Client: The target is tRNA 2-thiouridine synthesizing protein D from Umboniibacter: MKFSLLISCAPQLSEMHHNALSFAQAVLDSGHTLESVFFWGEGTSTALKTSVSPRDEHDAATLWRDIAALGGTDLNVCIASATRRGILNKSEAKRHDLPDATVASGFNIVGLGALIEAELSADRVVRF

My starting antibody Fv is: VH: QVQLVESGGGVVQPGGSLRLSCAASGFTFSKTIMHWVRQVPGKGLEWVAIIFSDGEEKYYADSVQGRFTISRDNSKKTLFLRMNSLRAEDTAVYYCAKNSLEKGFPDYWGQGTLVTVSS VL: DIQMTQSPSTLSASVGDRVTITCRASQGVDKYFAWYQQKPGKAPKLLIYKATSLESGVPSRFSGSGSGTEFTLTITSLQPEDFATYYCQQIANTVTFGQGTKVEIK

A model of the two together, with the target as the first chain:
Amino acid sequence: MKFSLLISCAPQLSEMHHNALSFAQAVLDSGHTLESVFFWGEGTSTALKTSVSPRDEHDAATLWRDIAALGGTDLNVCIASATRRGILNKSEAKRHDLPDATVASGFNIVGLGALIEAELSADRVVRF
Amino acid sequence: QVQLVESGGGVVQPGGSLRLSCAASGFTFSKTIMHWVRQVPGKGLEWVAIIFSDGEEKYYADSVQGRFTISRDNSKKTLFLRMNSLRAEDTAVYYCAKNSLEKGFPDYWGQGTLVTVSS
Amino acid sequence: DIQMTQSPSTLSASVGDRVTITCRASQGVDKYFAWYQQKPGKAPKLLIYKATSLESGVPSRFSGSGSGTEFTLTITSLQPEDFATYYCQQIANTVTFGQGTKVEIK
């Protein structure tokens, strides 16, 4: 089966985000396809490269990148949510006179077309 | 056959409110992404809002953000647009449109309902 | 938002003419691009989706081409029913339409 995940919860504020990580791993461990993970709303904070974690913990972005490497999974951030939360690619940072992108490596800022495509192509879309 | 029938348009004063409805039939509404698109008579098309199939994920044009609310009732196969704080520039024909399940674009549009904002 | 600019705004043509309408996006939109036809008093109809794919029931005289930021709608032999306004659309980031191209009878 082909899965896509929608994540609207922040990694620091919700047990649901950790449930999403566990579910993603279980999808891959069960031999299913994890096509994409979309971060929107408060979930977009996962992709902020200036977020730091305590030195003895893995941050959520690193855990998601590990999932993506295993499954060939796209990690996507909704542009409408990202801009309001200061998550910018290089071109968006330049438009706002900022010195550098703020989106973490391995994450892509995408628009509605990618969200629509995921809804059309996945067998299951699971929301967290 | 696909049908989309908008209703609830009318004349309203600036600052007023209206709720538009769109009755849907002939397709699996609960699996279908829906749009509102408006057109000032004699002018071009302007997208207003999109709502995904579960009714939770929603996006708005900047011109209506904070004033309009898109919603849906999947059991009644009905799409809604609640319009608050209406302005003269909101005067338009409002179309509801369904996305194609396979193509990803609005492939069927209703006939529209006219909203006129004037004093 | 990605701005969509159509040219020309108005086009006068005769039945049988080949017409070309251009749409330029301010940023790349890939295949998140479509063309619509609208006749007076009617809702728009989808003609071309994913930049080049013909919608079911649309005559083969319509074709779409282009990629990235520049797209073209071509009608190879204009028919009386083709006098209408044509809109391009992108859904790559949000949803925006071009301002329209009115095709009028000469």

Where does it sit?

Consultant: Against a helical stretch of the target carrying L112, G113, L115, I116, E117, E119 and L120, with W40, C78, I79 and R127 nearby. I label antibody residues heavy or light, numbered sequentially along each chain; unlabelled residues are the target's. All structures and outcomes here are computed, and nothing has been made or measured.

Client: The first round is heavy E56->W.

Consultant: Predicted binding is about the same. The glutamate in CDR-H2 only grazes W40 and R127. Tryptophan rests against W40, but that brings no clear gain, so the starting design remains the running best.

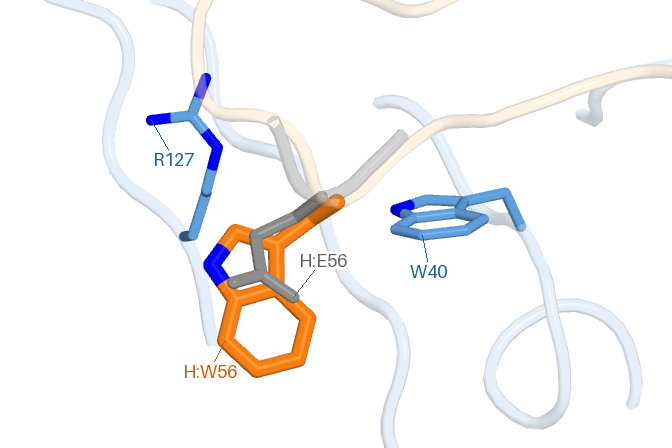
Heavy E56->W near target W40 and R127, with the old side chain gray, the new one orange and target residues blue. These views use one predicted model apiece and draw its polar contacts as dashes; the text goes by what most predictions agree on, which may be fewer bonds.

Client: What about heavy E56->L, heavy G104->S and light N93->F together?

Consultant: The predicted effect is neutral, and none is kept. Heavy L56 leans on R127, while heavy S104, like the glycine, hardly reaches the helix. Light F93 preserves the asparagine's packing on I79 and its hydrogen bond to L112, which runs between backbones and needs no particular side chain.

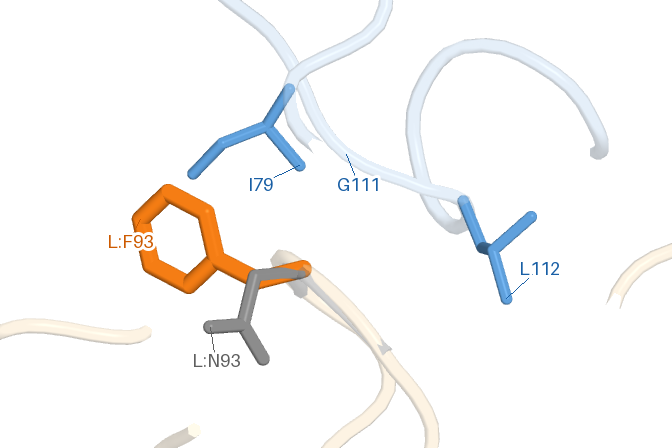
Light N93->F with target I79, G111 and L112.

Client: And heavy I50->L?

Consultant: That is predicted to bind worse, so isoleucine stays. It lies against both L112 and I116, whereas leucine reaches only L112, and framework residue heavy W47 loses its own contact with L112. Both side chains are hydrophobic and equal in size, so the branching probably matters.

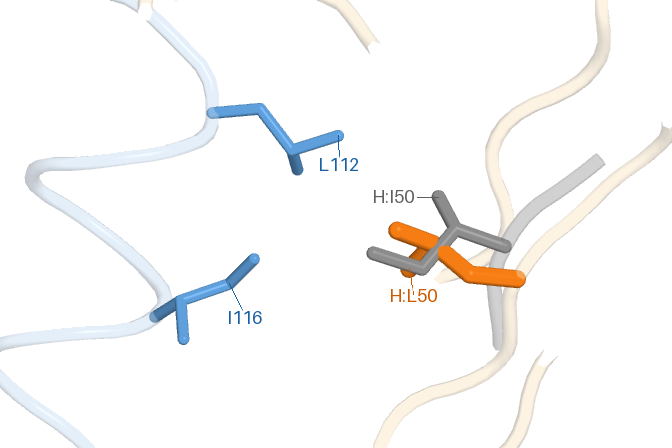
Heavy I50->L beside target L112 and I116.

Client: What does heavy L101->M do in CDR-H3?

Consultant: Predicted binding hardly moves. Either side chain just brushes L120. A salt bridge appears elsewhere, between light K31 and E117, without evident benefit, and the running best stands.

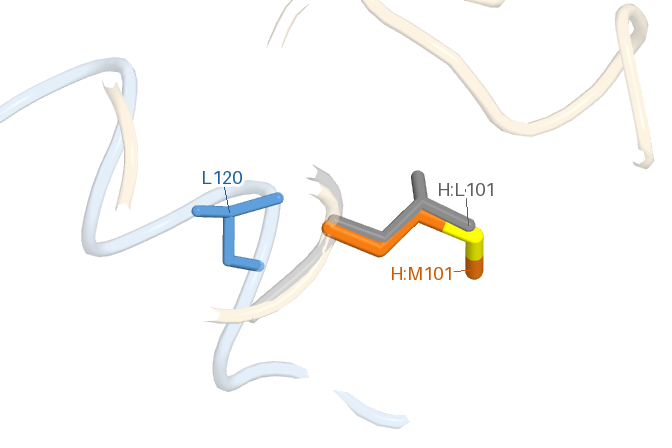
Heavy L101->M near target L120.

Client: Suppose the replacement is heavy F52->I.

Consultant: Predicted binding is weaker, and phenylalanine is retained. Its ring in CDR-H2 covers L115 and I116; isoleucine gives up both and merely skims E119 and R127. The shorter side chain seems unable to span that hydrophobic surface.

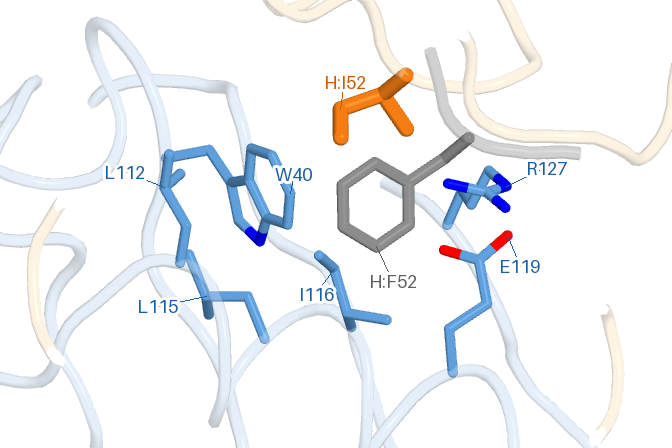
Heavy F52->I among target W40, L112, L115, I116, E119 and R127.

Client: How do heavy I33->F, heavy S53->R and light Y32->T fare together?

Consultant: The predicted effect is strongly negative, and all are dropped. Originally, heavy I33 sits against I116 and E119, heavy S53 hydrogen-bonds to E119, and light Y32 lies on G113 and E117, hydrogen-bonding to the latter. The variant has no reliable modelled placement. Crowding near E119 or losing the tyrosine could be responsible, but I cannot single out one replacement.

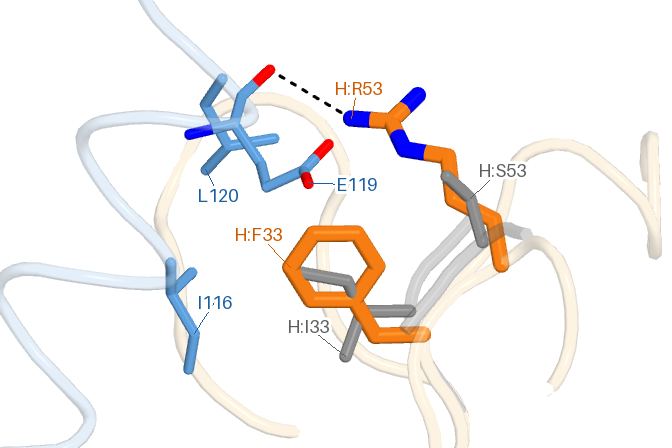
Heavy I33->F and heavy S53->R by target I116, E119 and L120.

Client: What happens with heavy E57->D?

Consultant: It is predicted to be harmless, though no improvement, and is not kept. This CDR-H2 position exchanges packing on W40 for a salt bridge with R127. Heavy S53 also gains a backbone hydrogen bond to E119, and light K31 pairs with E117. Extra polar contacts may count for little when they compete with water.

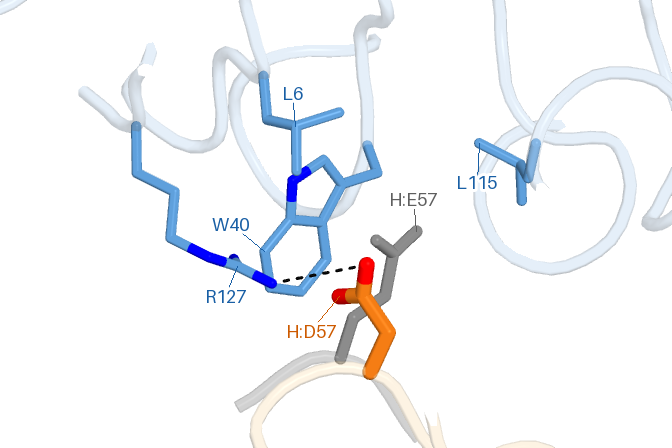
Heavy E57->D with target L6, W40, L115 and R127.

Client: And heavy S100->G?

Consultant: Predicted binding is essentially unchanged, as is the running best. The serine in CDR-H3 scarcely meets L120, and glycine has no consistent contact, so there seems little to lose.

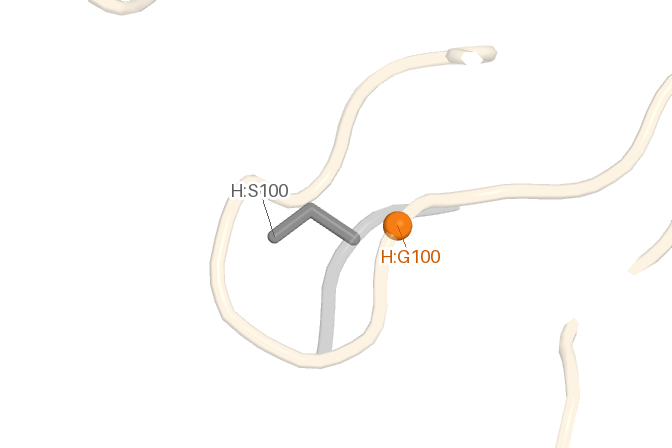
Heavy S100->G, with no target residue close enough to draw.

Client: How about heavy Y59->W?

Consultant: Predicted binding is stronger, making this the running best. The tyrosine in CDR-H2 lies against C78, A80, L112 and L115. Tryptophan trades A80 for W40 and keeps the rest, so its broader ring may fit this largely nonpolar patch better. Light A92 also gains backbone hydrogen bonds to L112 and G113, although heavy W47 stops packing on L112 and light I91 on G113.

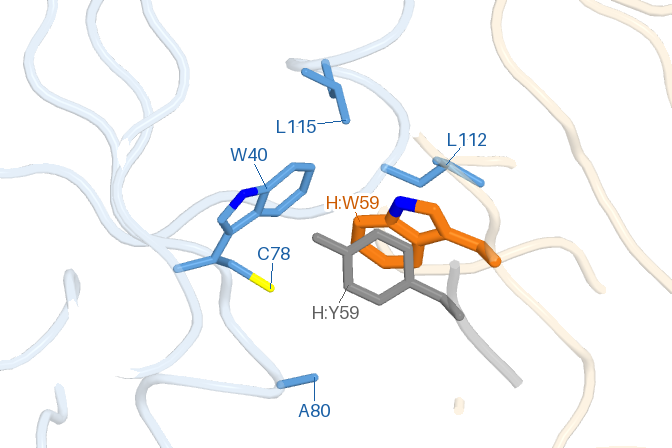
Heavy Y59->W against target W40, C78, A80, L112 and L115.

Client: On that design, what about heavy I33->R, light Y32->L and light N93->V?

Consultant: The predicted effect is neutral, so the set is not adopted. Heavy R33 keeps the contact with I116 and forms a salt bridge with E119. Light L32 still lies on G113 and E117 but lacks tyrosine's hydrogen bond, while light V93 retains the backbone bond to L112. Elsewhere, heavy I50 loses I116, heavy W59 loses L115, and heavy S53 loses its bond to E119. Gains and losses may cancel.

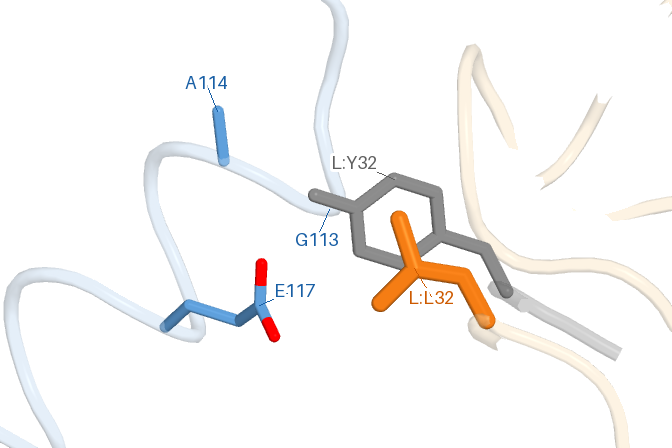
Light Y32->L beside target G113, A114 and E117.

Client: And heavy E57->Q with light Y32->L and light N93->V?

Consultant: This combination is predicted to bind better, and all three enter the running best. In the preceding design, heavy E57 touches L6 and W40 and pairs with R127. Glutamine gives up L6 and the salt bridge, resting on W40 and L115, where a neutral side chain may be easier to bury. Light L32 only grazes G113 and E117, without tyrosine's hydrogen bond, and light V93 keeps the backbone bond. This round alone cannot divide the credit.

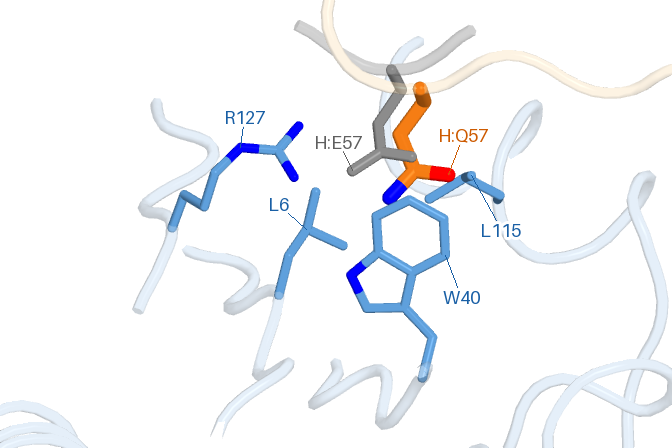
Heavy E57->Q with target L6, W40, L115 and R127.

Client: What of heavy I50->R, light L32->H and light A92->W?

Consultant: They are predicted to be very harmful together, and are discarded. Beforehand, heavy I50 rests on L112, light L32 skims G113 and E117, and light A92 bonds to the backbone of L112 and G113. Afterwards, no trustworthy pose emerges. A charge against L112 or a bulky ring at that close backbone approach could be the cause, but neither is isolated.

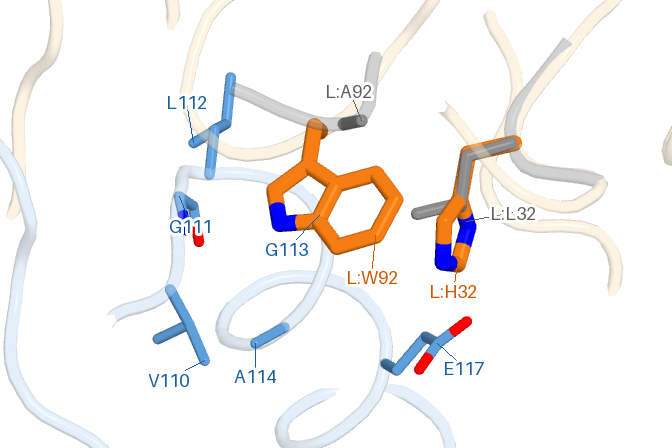
Light A92->W and light L32->H laid onto the earlier design's pose, near target V110, G111, L112, G113, A114 and E117.

Client: Does heavy K31->R matter?

Consultant: It makes no real difference to predicted binding, so lysine stays. In CDR-H1, both positive side chains only brush E119, without forming a salt bridge.

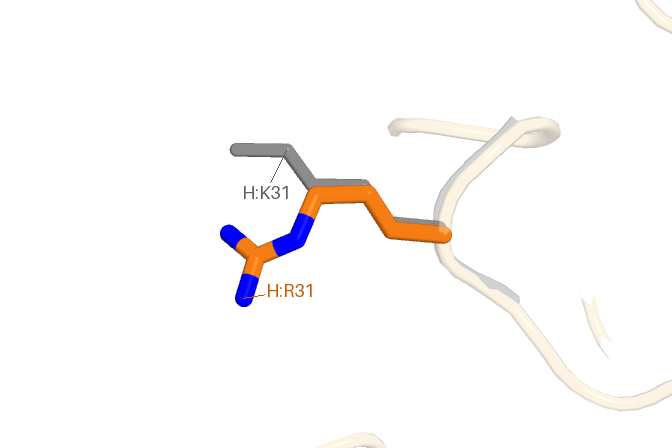
Heavy K31->R, with no target residue near enough to show.

Client: And heavy I33->R by itself?

Consultant: The predicted effect is positive, and it joins the running best. Isoleucine in CDR-H1 simply packs against I116 and E119. Arginine still lies along I116 while its charged tip pairs with E119, which plausibly outweighs losing the heavy S53 bond to E119 and heavy E56's contact with R127. The earlier, neutral combination containing heavy R33 differs only in having heavy E57, which suggests that heavy Q57 helps in this setting too.

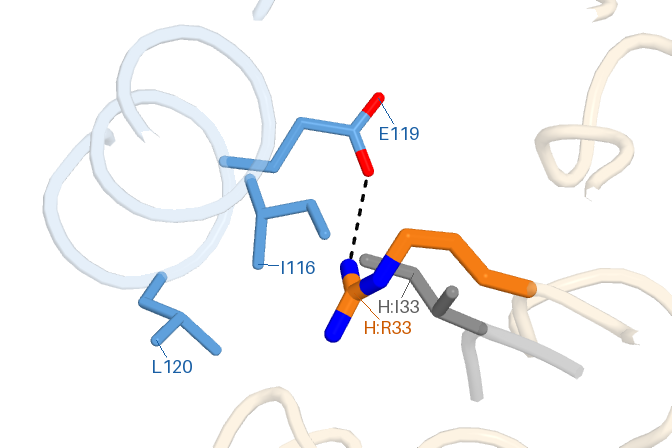
Heavy I33->R with target I116, E119 and L120.

Client: Which design is best overall?

Consultant: The one carrying heavy I33->R, E57->Q and Y59->W with light Y32->L and N93->V. It is predicted to bind far better than the start, with a confidently modelled interface: VH: QVQLVESGGGVVQPGGSLRLSCAASGFTFSKTRMHWVRQVPGKGLEWVAIIFSDGEQKWYADSVQGRFTISRDNSKKTLFLRMNSLRAEDTAVYYCAKNSLEKGFPDYWGQGTLVTVSS VL: DIQMTQSPSTLSASVGDRVTITCRASQGVDKLFAWYQQKPGKAPKLLIYKATSLESGVPSRFSGSGSGTEFTLTITSLQPEDFATYYCQQIAVTVTFGQGTKVEIK

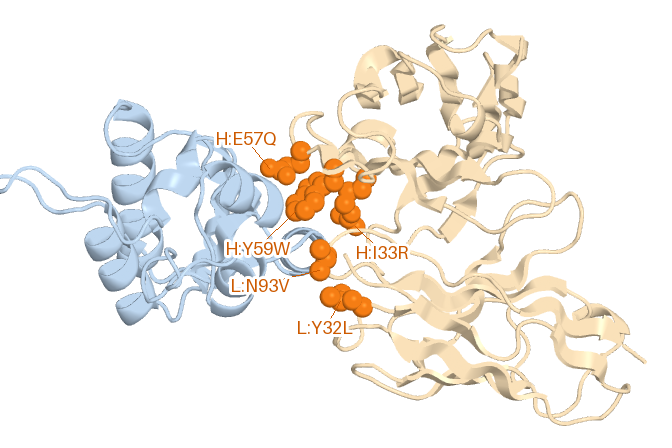
The whole final complex, target pale blue and binder pale orange, with side chains that differ from the start as orange spheres.

Client: So what does this target want from a binder?

Consultant: The predictions favor hydrophobic cover for L112, L115 and I116: isoleucine at heavy 50, phenylalanine at heavy 52, and tryptophan at heavy 59, which also reaches C78. Beside W40, they favor neutral glutamine at heavy 57. Charges fit at the edges, with heavy R33 pairing with E119 and heavy D54 with R127. Light 91 to 93 hold L112 and G113 through backbone bonds, with varied side chains tolerated at light 93, and leucine at light 32 suffices against G113 and E117.

They argue against leucine at heavy 50 and isoleucine at heavy 52 and, less specifically, against combining bulky or charged replacements in the close-fitting core. The replacements tried at heavy 31, 56, 100, 101 and 104, which start with only glancing contacts, offer little predicted gain.